Engineer: The target is a helicase from Frankiaceae, possibly just one domain of it: MNNEPQIAAADRARRRERLEHSVQQLSDAQVQADEDEFRLGLAALREFSHNHGHTRVPDGQLDPSGFPLATWVAGQRVAHLEDRLPPARRSALERIPGWQWEPATQR

The starting minibinder is: SEEEELAKLQEIYQEGYEEVERAAETAGSKEAYEELLEEIKGRVKERLAENFPDEKARRFTRWYRRHLRILMRAARRRRRRRQ

Here is the predicted structure of the unmutated complex.
């Protein structure tokens, strides 16, 4: 008994399912990489705050590993201004000593 | 040394950012600007590959490209405030 049409349909369904799973895995990897970078920036900022007593990172400043800390911090502030910063990330930044969403400009 | 490594990285990043600023001043269209951006990102990637081991070069390239987008977004916001 030959069921080629049914077998072919099942093969197409399995290929589609594998593709959808692979796309989900790539999306998960991208989400994880983004979370890892936030963790890295937060740790670098925490260290900067510890060493300097504030979070006004000079333009262009890298952390000791070469991470672009100044730019990353500016990005968090812009994301917050645009209401794109997840509440968990907002809270994590606010716990860093000396954190200001808009640093004082008079001095 | 690590100090020399950071100085070279900062140099490459800074020159890459300055090239993007010049492209924004000189491009005659959005399409021309986007083509220049891709060329600039490619040159930065090449310079990083020439100066750092493969694993570091990939990491530094990823950081450059992500953070370039942050700077471009911030620059657009500053321009809107002036207008």

Analyst: All the structures and binding effects here are predicted from modelled interfaces, not measured.

Engineer: The binder's Gln10, in its first helix, grazes the target's Gly60 and Leu62. Which way does binding move with glutamine 10 to arginine?

Analyst: Downward, in the prediction. Arginine settles against Leu62 but finds no partner for its charge, which may explain the loss.

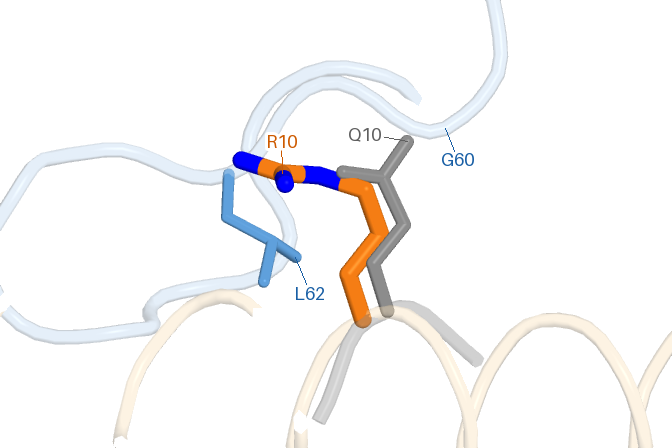
Glutamine 10 to arginine near the target's Gly60 and Leu62, with the old side chain gray, the new one orange and target residues blue. Here and below, any dashes link polar atoms that lie close in one sampled model; the text goes by what most predictions agree on, which may be fewer bonds.

Engineer: The binder's Leu9 rests on the target's Leu62 and Gly66. Its Arg73, in the third helix, lies against the target's Val78 and Arg84 and forms a salt bridge with Glu82. Would leucine 9 to valine with arginine 73 to aspartate loosen the hold?

Analyst: Yes, probably. Valine reaches only Leu62, aspartate makes no lasting contact, and the binder's Arg77 leaves the target's Leu81. Shortening one side chain and reversing the other's charge could both contribute.

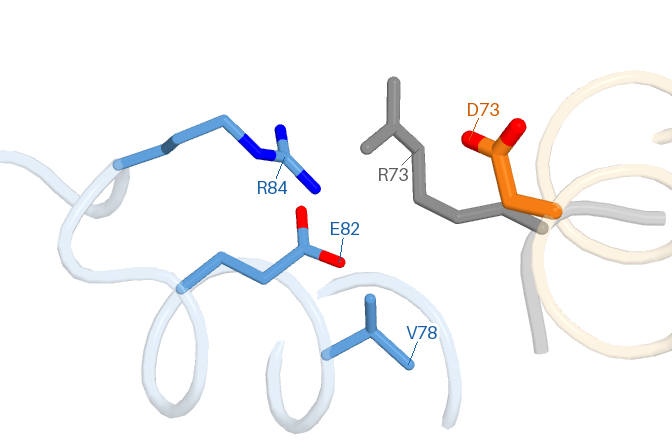
Arginine 73 to aspartate, with the target's Val78, Glu82 and Arg84.

Engineer: Back on the starting design, assume leucine 9 to alanine and glutamine 10 to glutamate, both facing the target's Leu62 loop. Is binding predicted to drop?

Analyst: Yes, sharply. No reliable bound arrangement emerges, so new contacts can't be described. Lost hydrophobic packing or the added negative charge could be responsible.

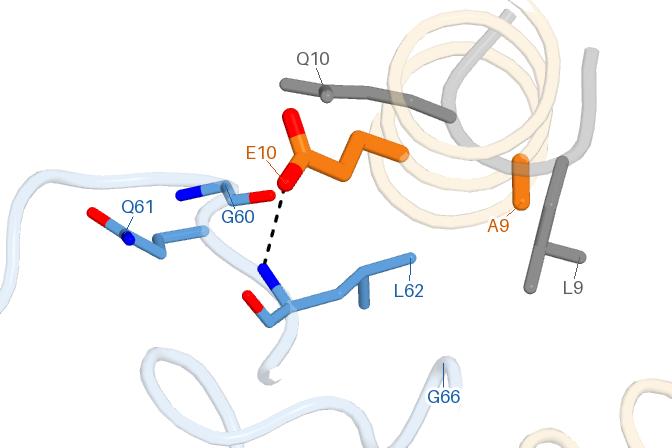
Leucine 9 to alanine and glutamine 10 to glutamate, with the target's Gly60, Gln61, Leu62 and Gly66.

Engineer: The binder's Trp63 covers the target's Gly66, Phe67 and Pro68, and its Leu71 touches the target's Thr71. Is tryptophan 63 to methionine with leucine 71 to arginine favourable?

Analyst: No, it's predicted to be very unfavourable, and the binder's placement becomes uncertain. Removing a broad ring and putting charge at a packing position are both plausible causes.

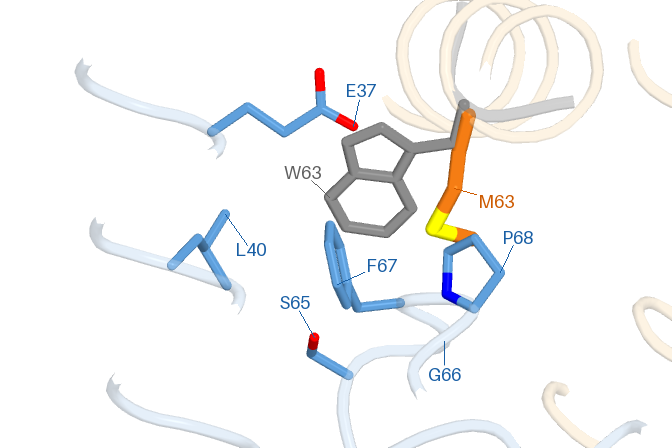
Tryptophan 63 to methionine, overlaid on the earlier design's pose, with the target's Glu37, Leu40, Ser65, Gly66, Phe67 and Pro68.

Engineer: The binder's Leu6 sits on the target's Pro64, and its Arg73 pairs with the target's Glu82. Tell me if leucine 6 to arginine with arginine 73 to methionine compromises binding.

Analyst: It does, as modelled. Arg6 stays on Pro64 and hydrogen-bonds to its backbone, and the binder's Trp63 gains the target's Leu40. But Met73 holds nothing consistently. The lost salt bridge may outweigh the gains, though the mutations aren't separated.

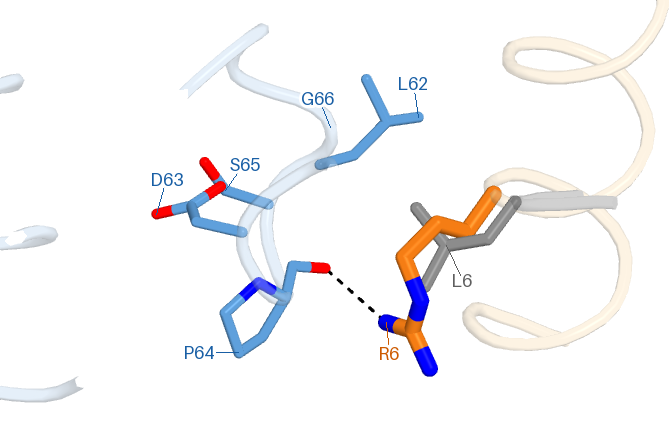
Leucine 6 to arginine, with the target's Leu62, Asp63, Pro64, Ser65 and Gly66.

Engineer: Next are leucine 6 to glutamine, again at the target's Pro64, and isoleucine 70 to phenylalanine, where isoleucine meets the target's Thr71 and Gly75. Does this mutant bind less well than the best design so far?

Analyst: Yes, much less well in the prediction. Gln6 keeps Pro64 and hydrogen-bonds to the target backbone there and at Asp63. Phe70 keeps only Gly75, and the binder's Arg73 stops resting on the target's Arg84. The ring may fit poorly against that helix, or position 6 may prefer a hydrophobic residue.

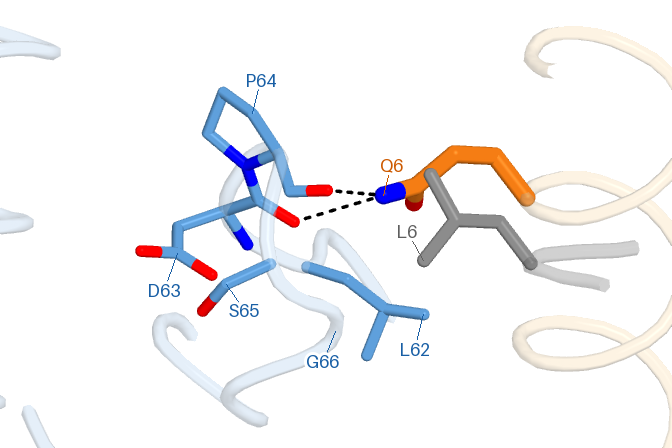
Leucine 6 to glutamine, with the target's Leu62, Asp63, Pro64, Ser65 and Gly66.

Engineer: Where does binding go with glutamine 10 to glutamate, by the target's Gly60 and Leu62, plus isoleucine 70 to leucine, by its Thr71 and Gly75?

Analyst: Steeply downward, by prediction, with no dependable pose. Both mutants carrying Glu10 fare this way, which makes it a suspect, but leucine's different branching could also matter.

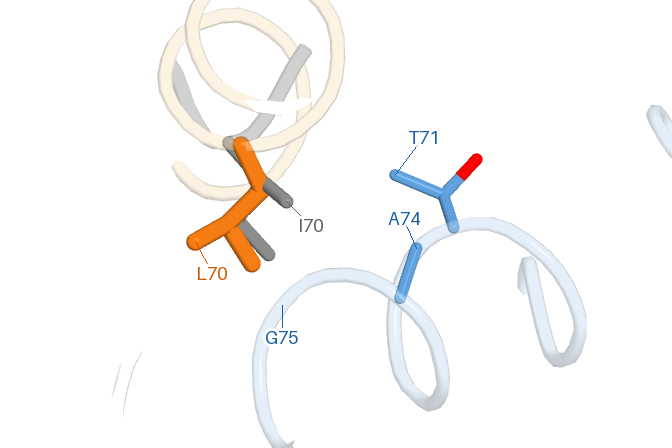
Isoleucine 70 to leucine, with the target's Thr71, Ala74 and Gly75.

Engineer: The binder's Ala74 only brushes the target's Val78, while its Arg77 lies on the target's Leu81 and pairs with Glu82. Would alanine 74 to valine with arginine 77 to phenylalanine weaken the hold?

Analyst: Unlikely; it's expected to tighten, and this becomes the best design so far. Val74 nestles against the target's Ala74 and Val78, and Phe77 spreads over Val78, Leu81 and Glu82. The binder's Arg73 leaves Val78. Covering this largely nonpolar helix face seems worth more than the lost salt bridge, though the credit belongs to the pair.

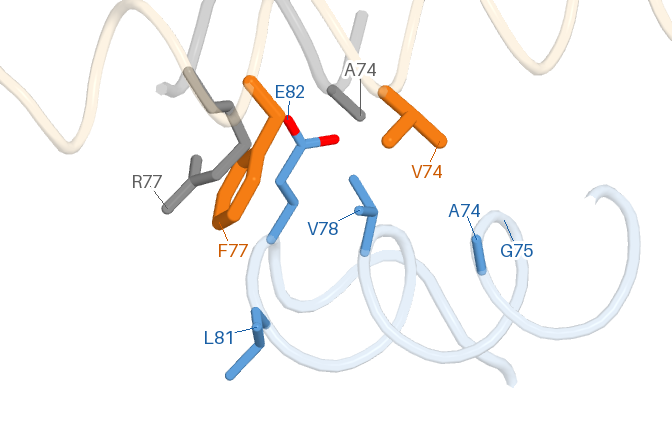
Alanine 74 to valine and arginine 77 to phenylalanine, with the target's Ala74, Gly75, Val78, Leu81 and Glu82.

Engineer: Keeping both, assume valine 74 to methionine, at that contact with the target's Ala74 and Val78. Is binding predicted to fall?

Analyst: Yes. Methionine retains Ala74 but loses Val78. A compact, branched side chain apparently fits this spot better than a long, flexible one.

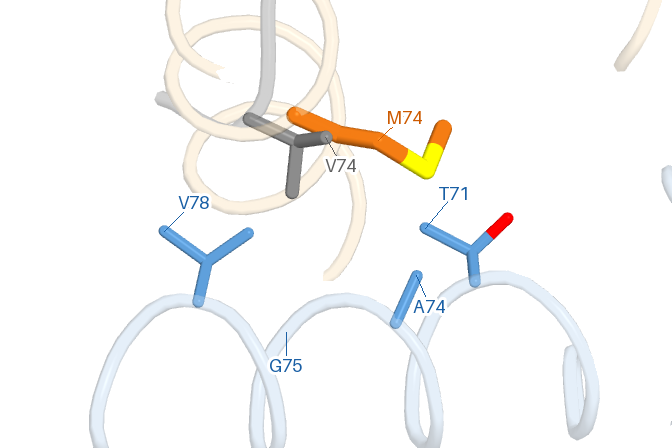
Valine 74 to methionine, with the target's Thr71, Ala74, Gly75 and Val78.

Engineer: In the best design so far, Gln10 hydrogen-bonds to the backbone of the target's Gly60, and Arg66 forms a salt bridge with the target's Glu37. Is glutamine 10 to isoleucine with arginine 66 to lysine a favourable change?

Analyst: No, the predicted loss is large. Lysine pairs with both Asp34 and Glu37 of the target. Isoleucine touches Leu62 but can't make the Gly60 bond, and the binder's His67 loses its hydrogen bond to the target's Thr71. Those missing bonds may matter, but neither mutation is isolated.

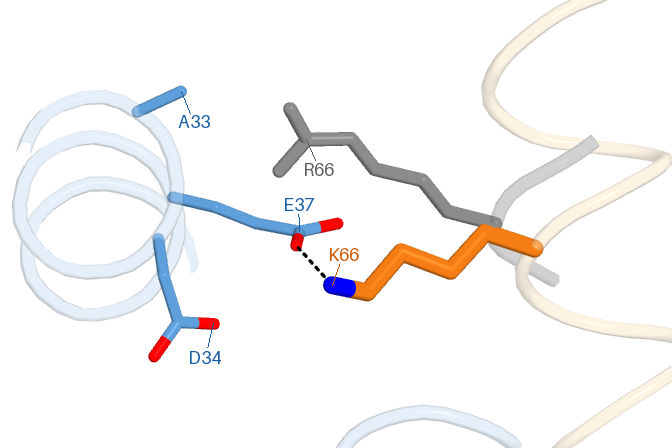
Arginine 66 to lysine, with the target's Ala33, Asp34 and Glu37.

Engineer: The binder's Ala75, in the third helix, has no regular contact with the target. Tell me if alanine 75 to leucine harms binding.

Analyst: No, predicted binding is about the same, so alanine stays. Leucine doesn't engage the target either. The binder's His67 trades its hydrogen bond to the target's Thr71 for one to Glu37 and gains Phe67 and Trp72, while the binder's Leu71 leaves Thr71. These shifts seem to balance.

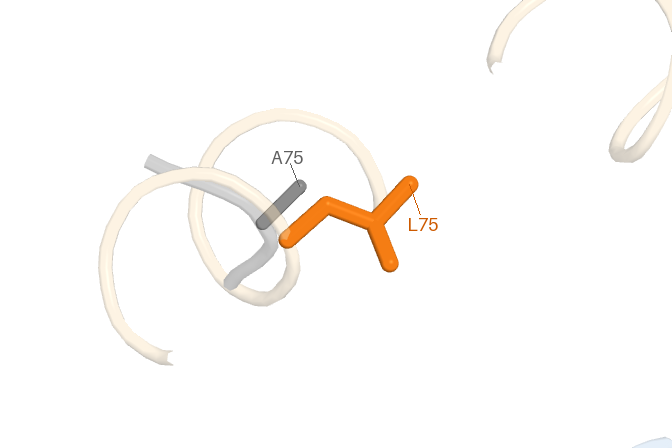
Alanine 75 to leucine, with no target residue near enough to draw.

Engineer: The binder's His67 lies against the target's Pro68 and Thr71, hydrogen-bonding to the latter. With histidine 67 to alanine, does the mutant bind less well?

Analyst: No, it's predicted to bind better and becomes the best design so far. Alanine touches both residues without the hydrogen bond. Perhaps that bond never repays the cost of burying a polar ring here.

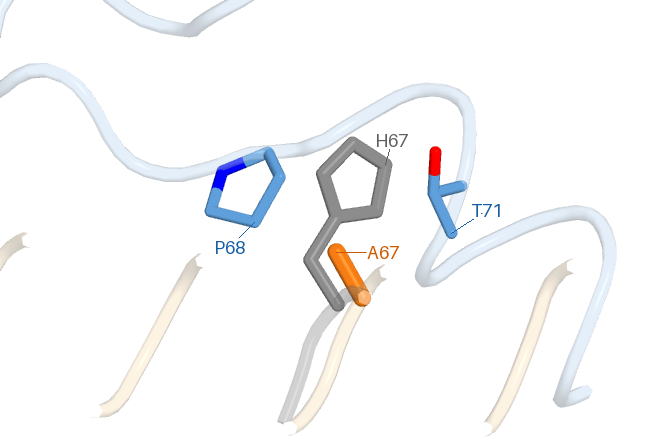
Histidine 67 to alanine, with the target's Pro68 and Thr71.

Engineer: With Ala67 carried forward, which direction does binding take with tryptophan 63 to phenylalanine, over the target's Gly66, Phe67 and Pro68?

Analyst: The prediction stays roughly flat, and tryptophan is kept. Phenylalanine preserves those contacts and adds the target's Leu40, while a salt bridge between the binder's Arg81 and the target's Glu102 disappears. Either aromatic ring seems able to cover this loop.

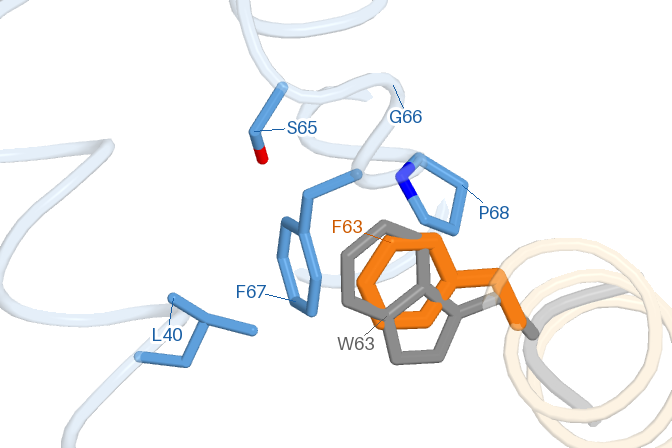
Tryptophan 63 to phenylalanine, with the target's Leu40, Ser65, Gly66, Phe67 and Pro68.

Engineer: The binder's Ile70 now touches just the target's Thr71. Would isoleucine 70 to valine compromise the hold?

Analyst: Unlikely; the modelled hold hardly changes, so isoleucine remains. Valine still meets Thr71, and the binder's Leu6 picks up the target's Leu62. Both side chains branch next to the backbone, and isoleucine's extra carbon appears dispensable.

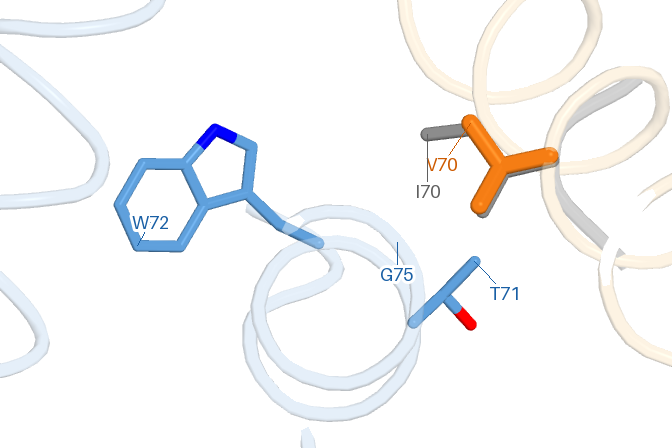
Isoleucine 70 to valine, with the target's Thr71, Trp72 and Gly75.

Engineer: Assume alanine 67 to leucine, where alanine meets the target's Pro68 and Thr71. Is binding expected to drop?

Analyst: Yes, it's predicted to drop. Leucine touches the same residues, so the contacts don't explain it. Its forked shape may sit awkwardly there.

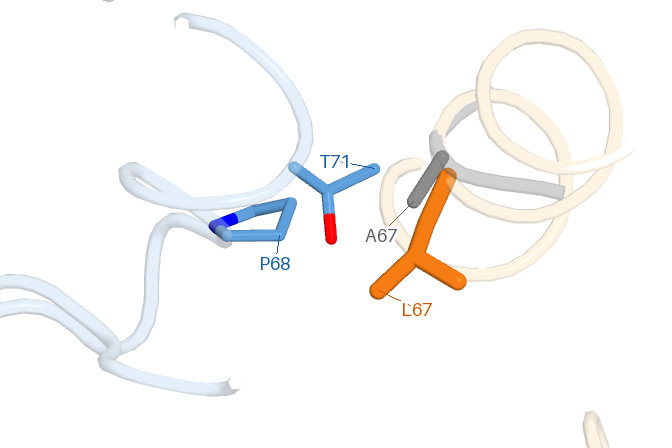
Alanine 67 to leucine, with the old binder overlaid on the new pose and the target's Pro68 and Thr71 shown.

Engineer: Is alanine 67 to methionine favourable, against the same Pro68 and Thr71?

Analyst: It's about neutral in the prediction, and alanine stays. Methionine keeps both contacts. Size alone therefore seems not to be leucine's problem; an unbranched chain may bend to fit.

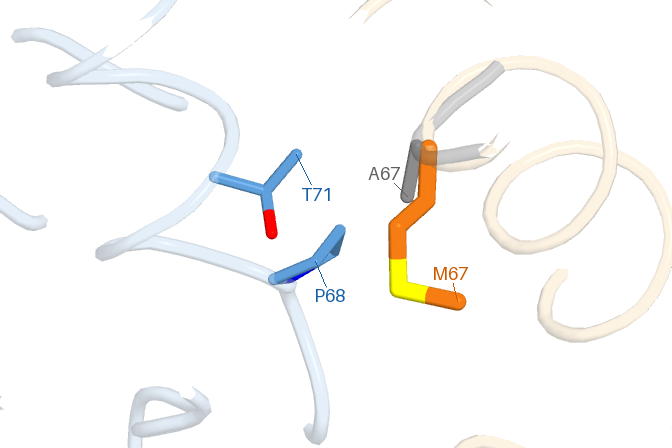
Alanine 67 to methionine, with the target's Pro68 and Thr71.

Engineer: Which design comes out best overall?

Analyst: The one carrying histidine 67 to alanine, alanine 74 to valine and arginine 77 to phenylalanine. It has a confidently modelled interface and is predicted to bind far better than the start: SEEEELAKLQEIYQEGYEEVERAAETAGSKEAYEELLEEIKGRVKERLAENFPDEKARRFTRWYRRALRILMRVARFRRRRRQ

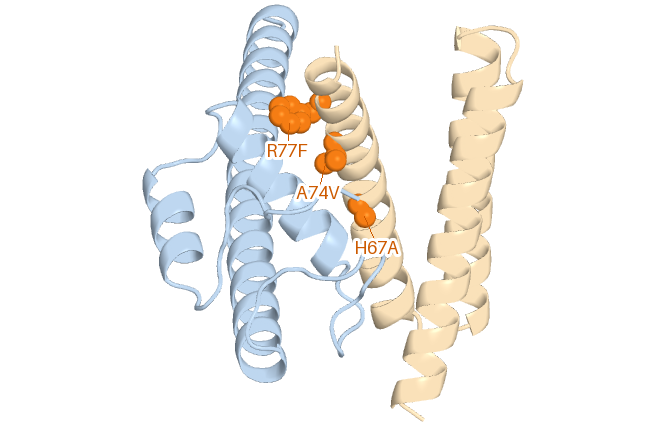
The final complex, with the target pale blue, the binder pale orange and side chains that differ from the start as orange spheres.

Engineer: What does this target want from a binder?

Analyst: The predictions favour close nonpolar packing with charged partners alongside. The binder's Val74 and Phe77 cover the target helix around Val78 and Leu81. Against the target's Gly66 to Thr71 stretch, an aromatic residue suits binder position 63, alanine or methionine suits 67, and isoleucine or valine suits 70, alongside Leu71. The binder's Leu6, Leu9 and Tyr13 hold the target's Leu62 loop, with glutamine the preferred choice at 10.

The binder's Arg66, Arg73 and Arg81 pair with the target's Glu37, Glu82 and Glu102, though the last pairing looks dispensable. Extra bulk at binder position 75 offers no predicted gain.

The clearest things to avoid are arginine at 10, histidine or leucine at 67, and methionine at 74. The predictions also caution against replacing Leu6, Leu9, Arg66, Leu71 or Arg73, and against glutamate or isoleucine at 10, methionine at 63, and leucine or phenylalanine at 70, although that evidence comes only from paired mutations.